Researcher: The target is shikimate kinase from Bacteroidota, possibly just one domain of it. The binder is a 66-residue minibinder.

Target sequence: MRIYIMGFMGSGKTIFGKRLAAYSNFDFLDLDVYFEEKHQINMLDFFASHSEAAFREMESKLLRETIQRDQLVISLGGGTPCFHNNMDWLLETGLCVYLQLSPKALHNRLLHSKKKRPLLLGKTPDELLTYVSSTLAEREKYYLRAHIIIPGISLKADPIEQSFQKIIDKETEEFK

Starting design: QWDALRKFVKKDPKAIAVILKEIALSLAENLSEEEREKLIKEVSEKFEKGDYYEVIDILEEVYKRQ

This is the structural model for those sequences.
């Protein structure tokens, strides 16, 4: 079985995808990292010398080449589902999972992220919210085609175990 | 999406169990603390028994009430 994790930047695709792969004994692949490794170039340098159209064509080809692997969780790039009929291909070849967050929730995560993102450089908080809102509005029509939508996903370390243990003894602490 | 979960649980119960736990946590955020604790306890009991179809039924019912 193949599983695709989609959603906007800051939605936690890689964190969730790694957890899912580890628990299920699936392999894990981050498509953006895989693109950079295969082509020996980071995304900023690629877009400095190539068009977005060139990127989307190469990304689409790379995505389809992954069909040779099974028992695989792939965290997609934020734009990956939106081009080259990739969404149709994803729906036909595996389980599509959308990690849905509101523009406000995404905005807050991006503002407080320690990860340096080039798109955040030079933007005020209001400009970032406008960017997130407008770009998500364009992309979400593709994400909403996913088989499964997880609204309001938490990114806390191991939140599933913590929540299921809460009833048992979460409030109790032991002395040394 | 509930029929999709039932379809894919046949193929790989472990992977679907992770997804169901995250859906349960997401739905629980919209409940009172008492209702949240009851939902998480009931879902956890079904997970321990491997009753994934019952978990899907419970979560679908909670979703429809919201």
């Amino acid at each position: 079985m193949r599983i695709y994790i989609m959603g906007f930047m800051g939605s936690g695709k890689t964190i969730f995808g790694k957890r899912l792969a580890a628990y299920s004994n699936f392999d894990f692949l981050d498509l953006d990292v895989y693109f950079e490794e295969k082509h020996q170039i980071n995304m900023l340098d690629f877009f400095a010398s190539h068009s977005e159209a060139a990127f989307r064509e190469m990304e689409s080809k790379l995505l389809r080449e992954t069909i040779q692997r099974d028992q695989l969780v792939i965290s997609l790039g934020g734009g990956t589902p939106c081009f080259h009929n990739n969404m149709d291909w994803l729906l036909e070849t595996g389980l599509c999972v959308y990690l849905q967050l509101s523009p406000k929730a995404l905005h807050n995560r991006l503002l407080h992220s320690k990860k340096k993102r080039p798109l955040l450089l030079g933007k005020t908080p209001d400009e970032l919210l406008t960017y997130v809102s407008s770009t998500l509005a364009e992309r979400e029509k593709y994400y909403l085609r996913a088989h499964i939508i997880i609204p309001g996903i938490s990114l806390k370390a191991d939140p599933i175990e913590q929540s299921f243990q809460k009833i048992i003894d979460k409030e109790t602490e032991e002395f040394k | 999406q509930w029929d999709a979960l039932r379809k894919f649980v046949k193929k790989d119960p472990k992977a679907i169990a992770v997804i169901l736990k995250e859906i349960a946590l997401s739905l629980a955020e919209n409940l009172s603390e008492e209702e949240r604790e009851k939902l998480i306890k009931e879902v956890s009991e079904k997970f321990e028994k491997g009753d994934y179809y019952e978990v899907i039924d419970i979560l679908e019912e909670v979703y429809k009430r919201q």

Where does the binder sit?

Modeller: On a largely hydrophobic surface. It includes the target's strand residues I148 to P151, with L95 nearby, and helical residues such as F16, L20, Y23 and F164. All structures and binding outcomes here are computed rather than measured.

Researcher: Each variant is made from the best design so far and compared with it, and changes carry binder numbering. What does Q1->W + I23->Q do?

Modeller: It is predicted to bind far worse. Q1, at the binder's N-terminus, packs against target I148 and hydrogen-bonds to the I149 backbone, while I23 in helix 2 grazes target I148 and I150. The variant has no reliable docked structure. A bulky ring or a polar amide may fit poorly beside that strand, but the effects cannot be separated.

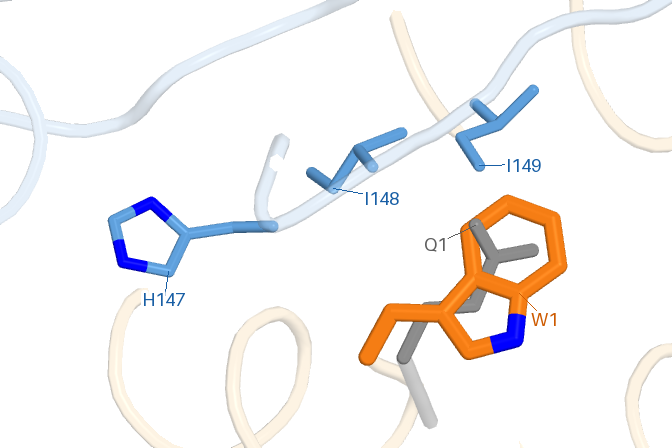
Q1->W near target H147, I148 and I149, with the old side chain gray, the new one orange and target residues blue. Throughout, dashed lines are the polar contacts of just the one model drawn; only those that persist from model to model count as bonds in the text.

Researcher: And F8->N, in helix 1?

Modeller: Predicted binding is about the same. The phenylalanine lies against target M1, L95 and H147, and asparagine keeps only M1. The ring's extra reach seems dispensable in this design, though we keep F8.

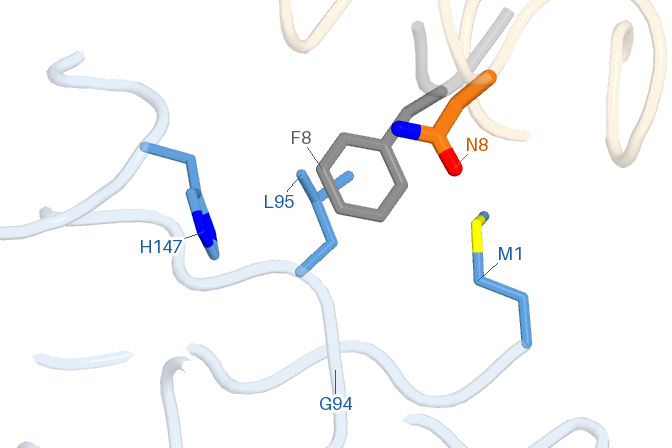
F8->N with target M1, L95 and H147.

Researcher: What about Q1->F + E22->Q?

Modeller: That pair underperforms badly in silico. Binder E22, in helix 2, originally rests on target F16 and I150, but the variant cannot be placed with confidence. Both failed dockings involve an aromatic at position 1, which is suggestive, although losing the charge of E22 could also matter.

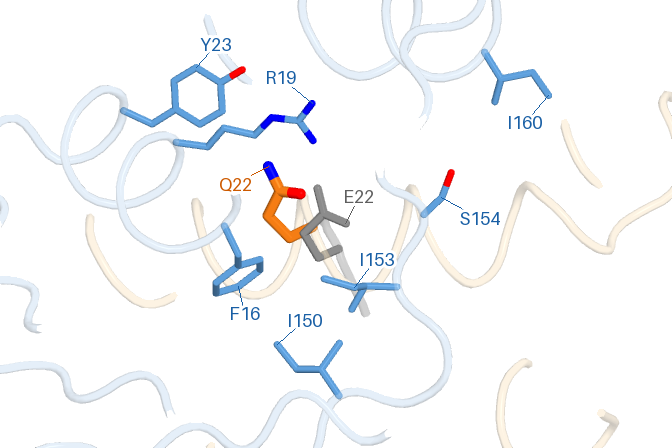
E22->Q with target F16, R19 and I150.

Researcher: How does Q1->M + L25->R fare?

Modeller: It is predicted to bind better and becomes the best design so far. Methionine gives up the glutamine's hydrogen bond but packs against both target I148 and I149, plausibly a good match for a flexible, nonpolar chain. In helix 2, position 25 trades leucine's contact with target I160 for arginine's packing and backbone hydrogen bond at S154. This variant alone cannot apportion the credit.

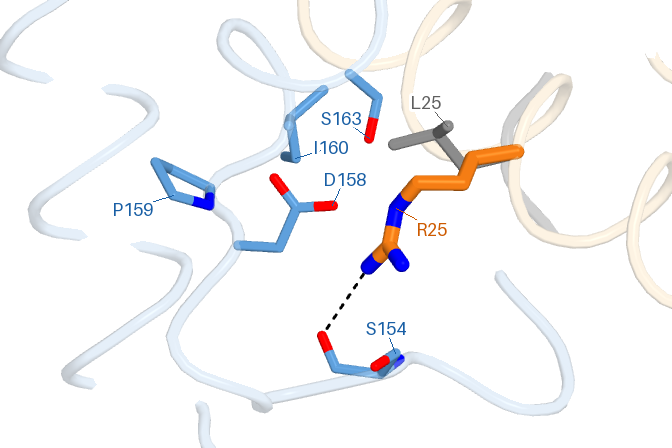
L25->R with target S154, D158 and I160.

Researcher: Suppose we reverse one change, with R25->L?

Modeller: The prediction hardly moves. Leucine loses the bond to target S154 and settles against I160, E161 and F164. Since this variant differs from the start only at position 1, the methionine appears to account for the earlier gain. R25 stays.

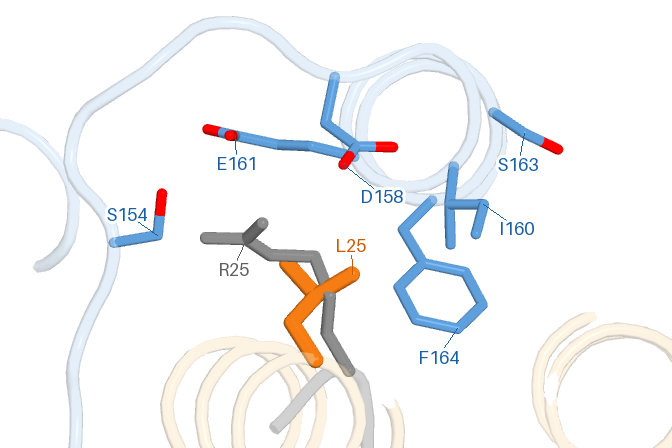
R25->L with target S154, I160, E161 and F164.

Researcher: And R25->Y + K41->R?

Modeller: They perform about equally with the best design so far in silico, and are not kept. Tyrosine leaves target S154 for I160, while position 41 in helix 3 makes no lasting contact with either side chain. Position 25 seems to accept quite different chemistries.

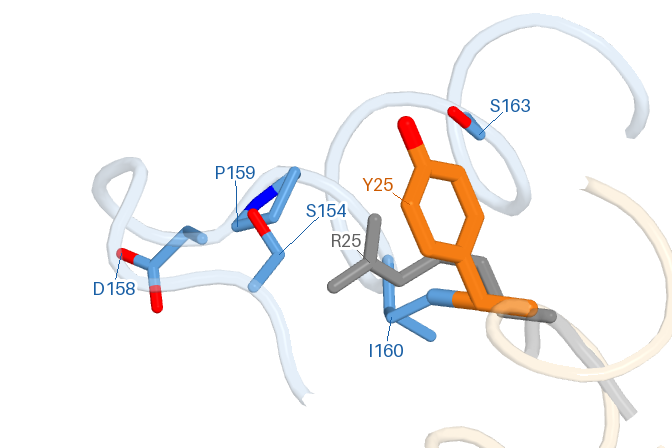
R25->Y with target S154, D158 and I160.

Researcher: What happens with M1->I on the binder?

Modeller: It is predicted to bind far worse. Methionine sits against target I148 and I149, whereas isoleucine only brushes those two and H147. Both are hydrophobic, so shape probably matters: isoleucine is shorter and branches close to the backbone.

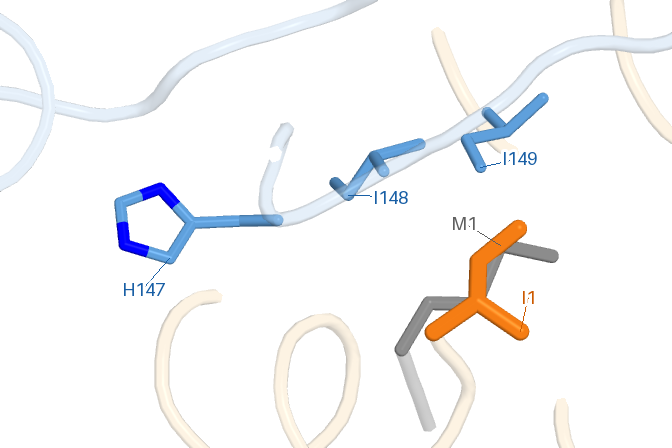
Binder M1->I with target H147, I148 and I149.

Researcher: How about A4->Y, in helix 1?

Modeller: Tyrosine underperforms in silico. It contacts target H147, just as alanine does, and finds no new partner. The ring may be awkward to accommodate, but the contacts do not show why.

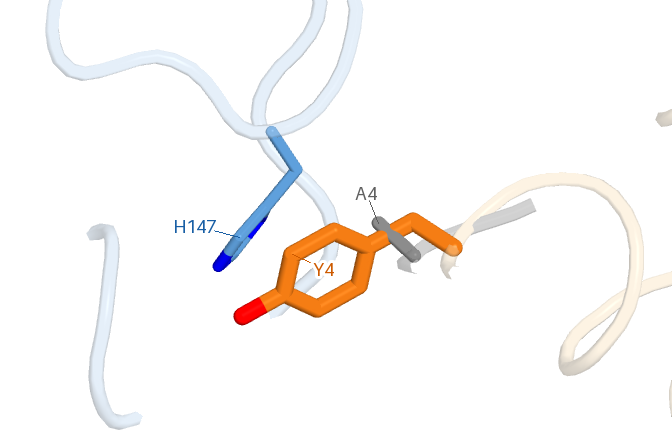
A4->Y beside target H147.

Researcher: And K14->A, in helix 2?

Modeller: No real difference in binding is predicted, so K14 remains. The lysine only skims target Y23 and S24, and alanine packs against S24. A long, charged side chain seems unnecessary here.

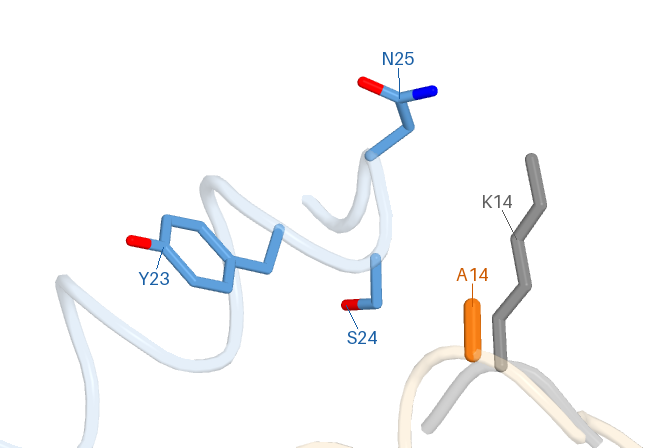
K14->A with target Y23 and S24.

Researcher: What do I19->M + E29->K give?

Modeller: A variant predicted to bind worse, although both helix 2 positions gain contacts. I19 lies on target I148, and methionine also reaches I3, L20, L95 and V97. E29 is at the fringe of target G152 and S154, and lysine hydrogen-bonds to the G152 backbone. These added contacts do not explain the decline, and neither change is isolated.

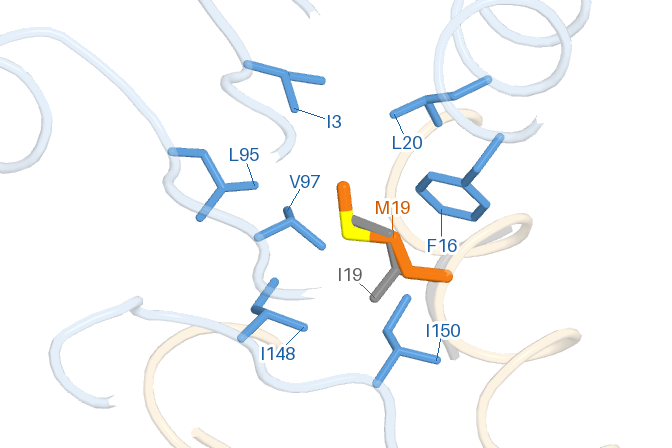
I19->M with target I3, L20, L95, V97 and I148.

Researcher: In helix 3, what about S44->P + E48->W?

Modeller: This variant underperforms in silico. Serine lightly touches target F164 and I167, and glutamate does the same with E171. Proline packs against target S163 and I167, and tryptophan against I167 and K170. Proline lacks the backbone NH that a helix uses for hydrogen bonding, so strain could outweigh the new packing, but the tryptophan may contribute too.

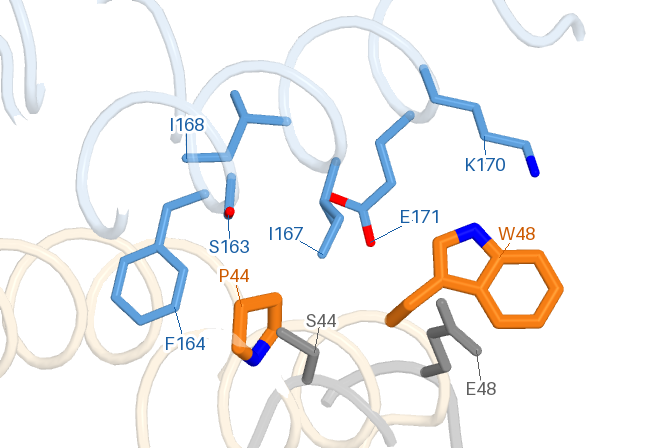
S44->P + E48->W with target S163, I167, K170 and E171.

Researcher: And K11->T + E29->Q?

Modeller: Predicted binding stays about level, and neither change is adopted. Position 11 in helix 1 loses its faint contact with target M1, while glutamine gains a hydrogen bond to the target's G152 backbone. Lysine at 29 makes that bond too, and neither variant improves, so it may be worth little.

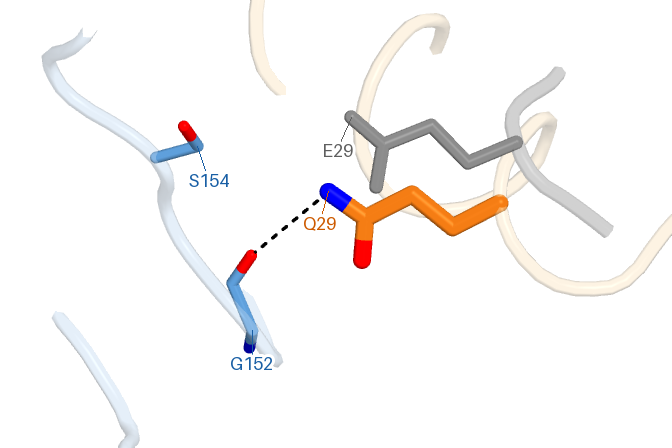
E29->Q with target G152 and S154.

Researcher: What about the binder changes M1->I + E29->Y?

Modeller: Together they are predicted to bind far worse. Tyrosine shifts position 29 away from target G152 and S154, hydrogen-bonding to D158 and resting on I160. Isoleucine retains the packing against target I148 and I149 this time, so lost contact cannot be the whole explanation. Still, M1->I causes a similar drop alone, making it the likely cause.

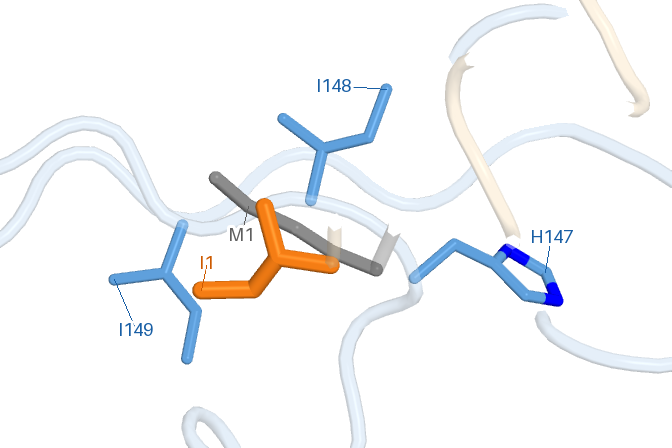
Binder M1->I, from the variant with E29->Y, beside target H147, I148 and I149.

Researcher: How do K14->R + E22->M compare?

Modeller: They underperform in silico. Arginine turns a glancing contact into a hydrogen bond with the target's Y23 backbone and packing on S24. Methionine at 22 keeps target F16 but loses I150. Nearby, binder I19 moves from target I148 to L20, and binder K21 gains contact with I167 while losing its salt bridge to E161. That rearrangement may be costly, but neither change can be singled out.

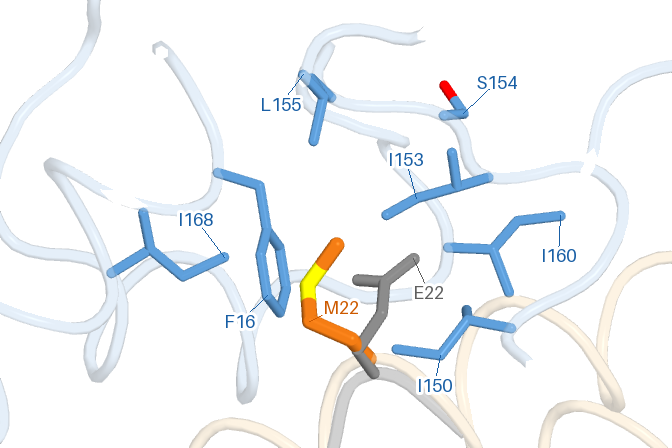
E22->M with target F16, I150 and I160.

Researcher: And V18->F, in helix 2?

Modeller: Phenylalanine outperforms valine in silico, giving a new best design so far. Valine reaches only target L20, whereas the ring packs against F16, R19, L20 and Y23, probably filling a hydrophobic space on that helix. Binder K21 also swaps its salt bridge from target E161 to E171 and hydrogen-bonds to Y23. Binder E22 loses target I150, so that contact appears expendable.

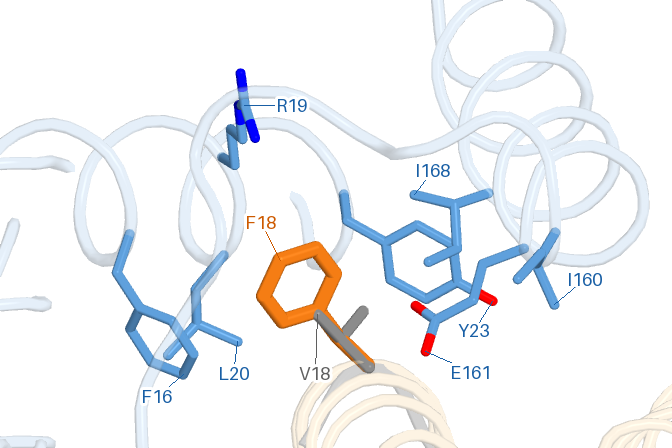
V18->F with target F16, R19, L20 and Y23.

Researcher: What does F8->M do?

Modeller: It is predicted to bind worse. Both side chains contact target M1 and L95, but the salt bridge between binder K21 and target E171 disappears. Since asparagine is tolerated at position 8 in the starting design, a simple need for a ring does not fit. An indirect shift of the binder is possible.

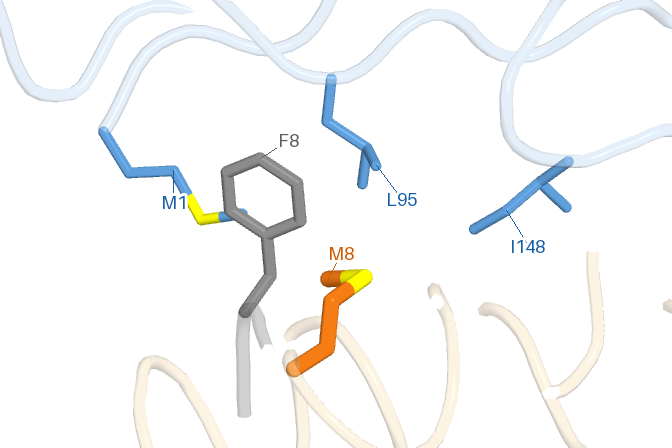
F8->M with target M1, L95 and I148.

Researcher: And V43->L, in helix 3?

Modeller: The two are about even in silico, so valine stays. Valine packs against target F164, while leucine barely reaches it, and binder R25 loses a contact with target E161. The larger side chain brings no evident benefit.

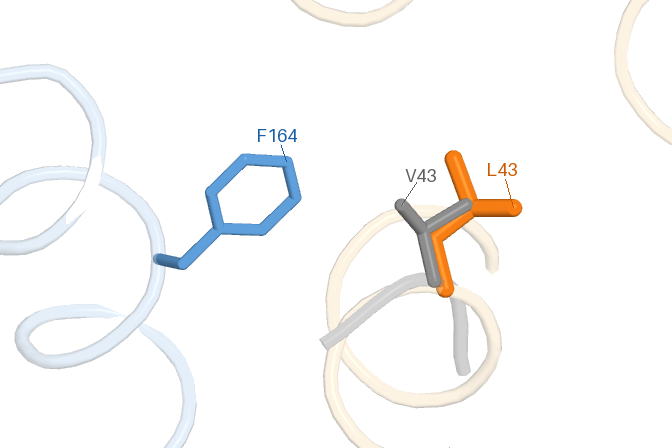
V43->L beside target F164.

Researcher: Which design is best overall?

Modeller: The one carrying Q1->M + V18->F + L25->R. It is predicted to bind far better than the start, with a confidently modelled interface.

Final design: MWDALRKFVKKDPKAIAFILKEIARSLAENLSEEEREKLIKEVSEKFEKGDYYEVIDILEEVYKRQ

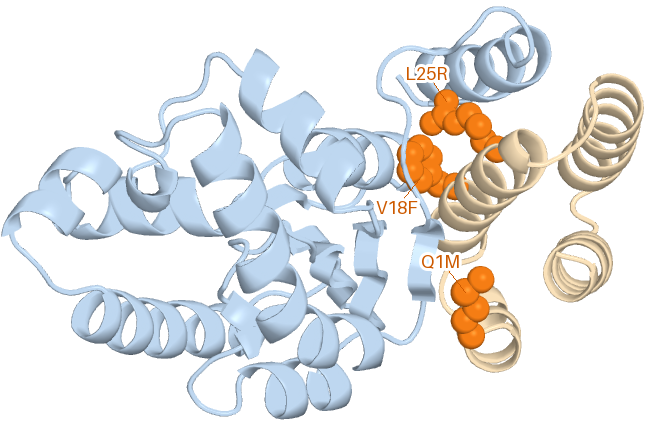
The whole final complex, with the target pale blue, the binder pale orange and side chains that differ from the start as orange spheres.

Researcher: So what does this target want from a binder?

Modeller: The predictions favor two features most clearly: a flexible, unbranched methionine at binder position 1 against target I148 and I149, and a phenylalanine at 18 against target F16, R19, L20 and Y23. Around them, binder L5 and I23 provide nonpolar packing on the target strand, and S26 hydrogen-bonds to the backbone of target P151. Binder A24, I40 and V43 cover target F164, while K21 links target Y23 and E171. Most of these supporting residues are not varied alone, so their importance is inferred.

Binder position 25 accepts leucine, arginine or tyrosine, and 14 accepts alanine. The predictions disfavor isoleucine at 1, tyrosine at 4 and methionine at 8. From paired changes, they also suggest caution with aromatics at 1, replacing I19, E22 or I23, and the proline and tryptophan pair in helix 3. Extra contacts alone are a poor guide, and the predicted gains come where a nonpolar side chain's shape seems to match the target's surface.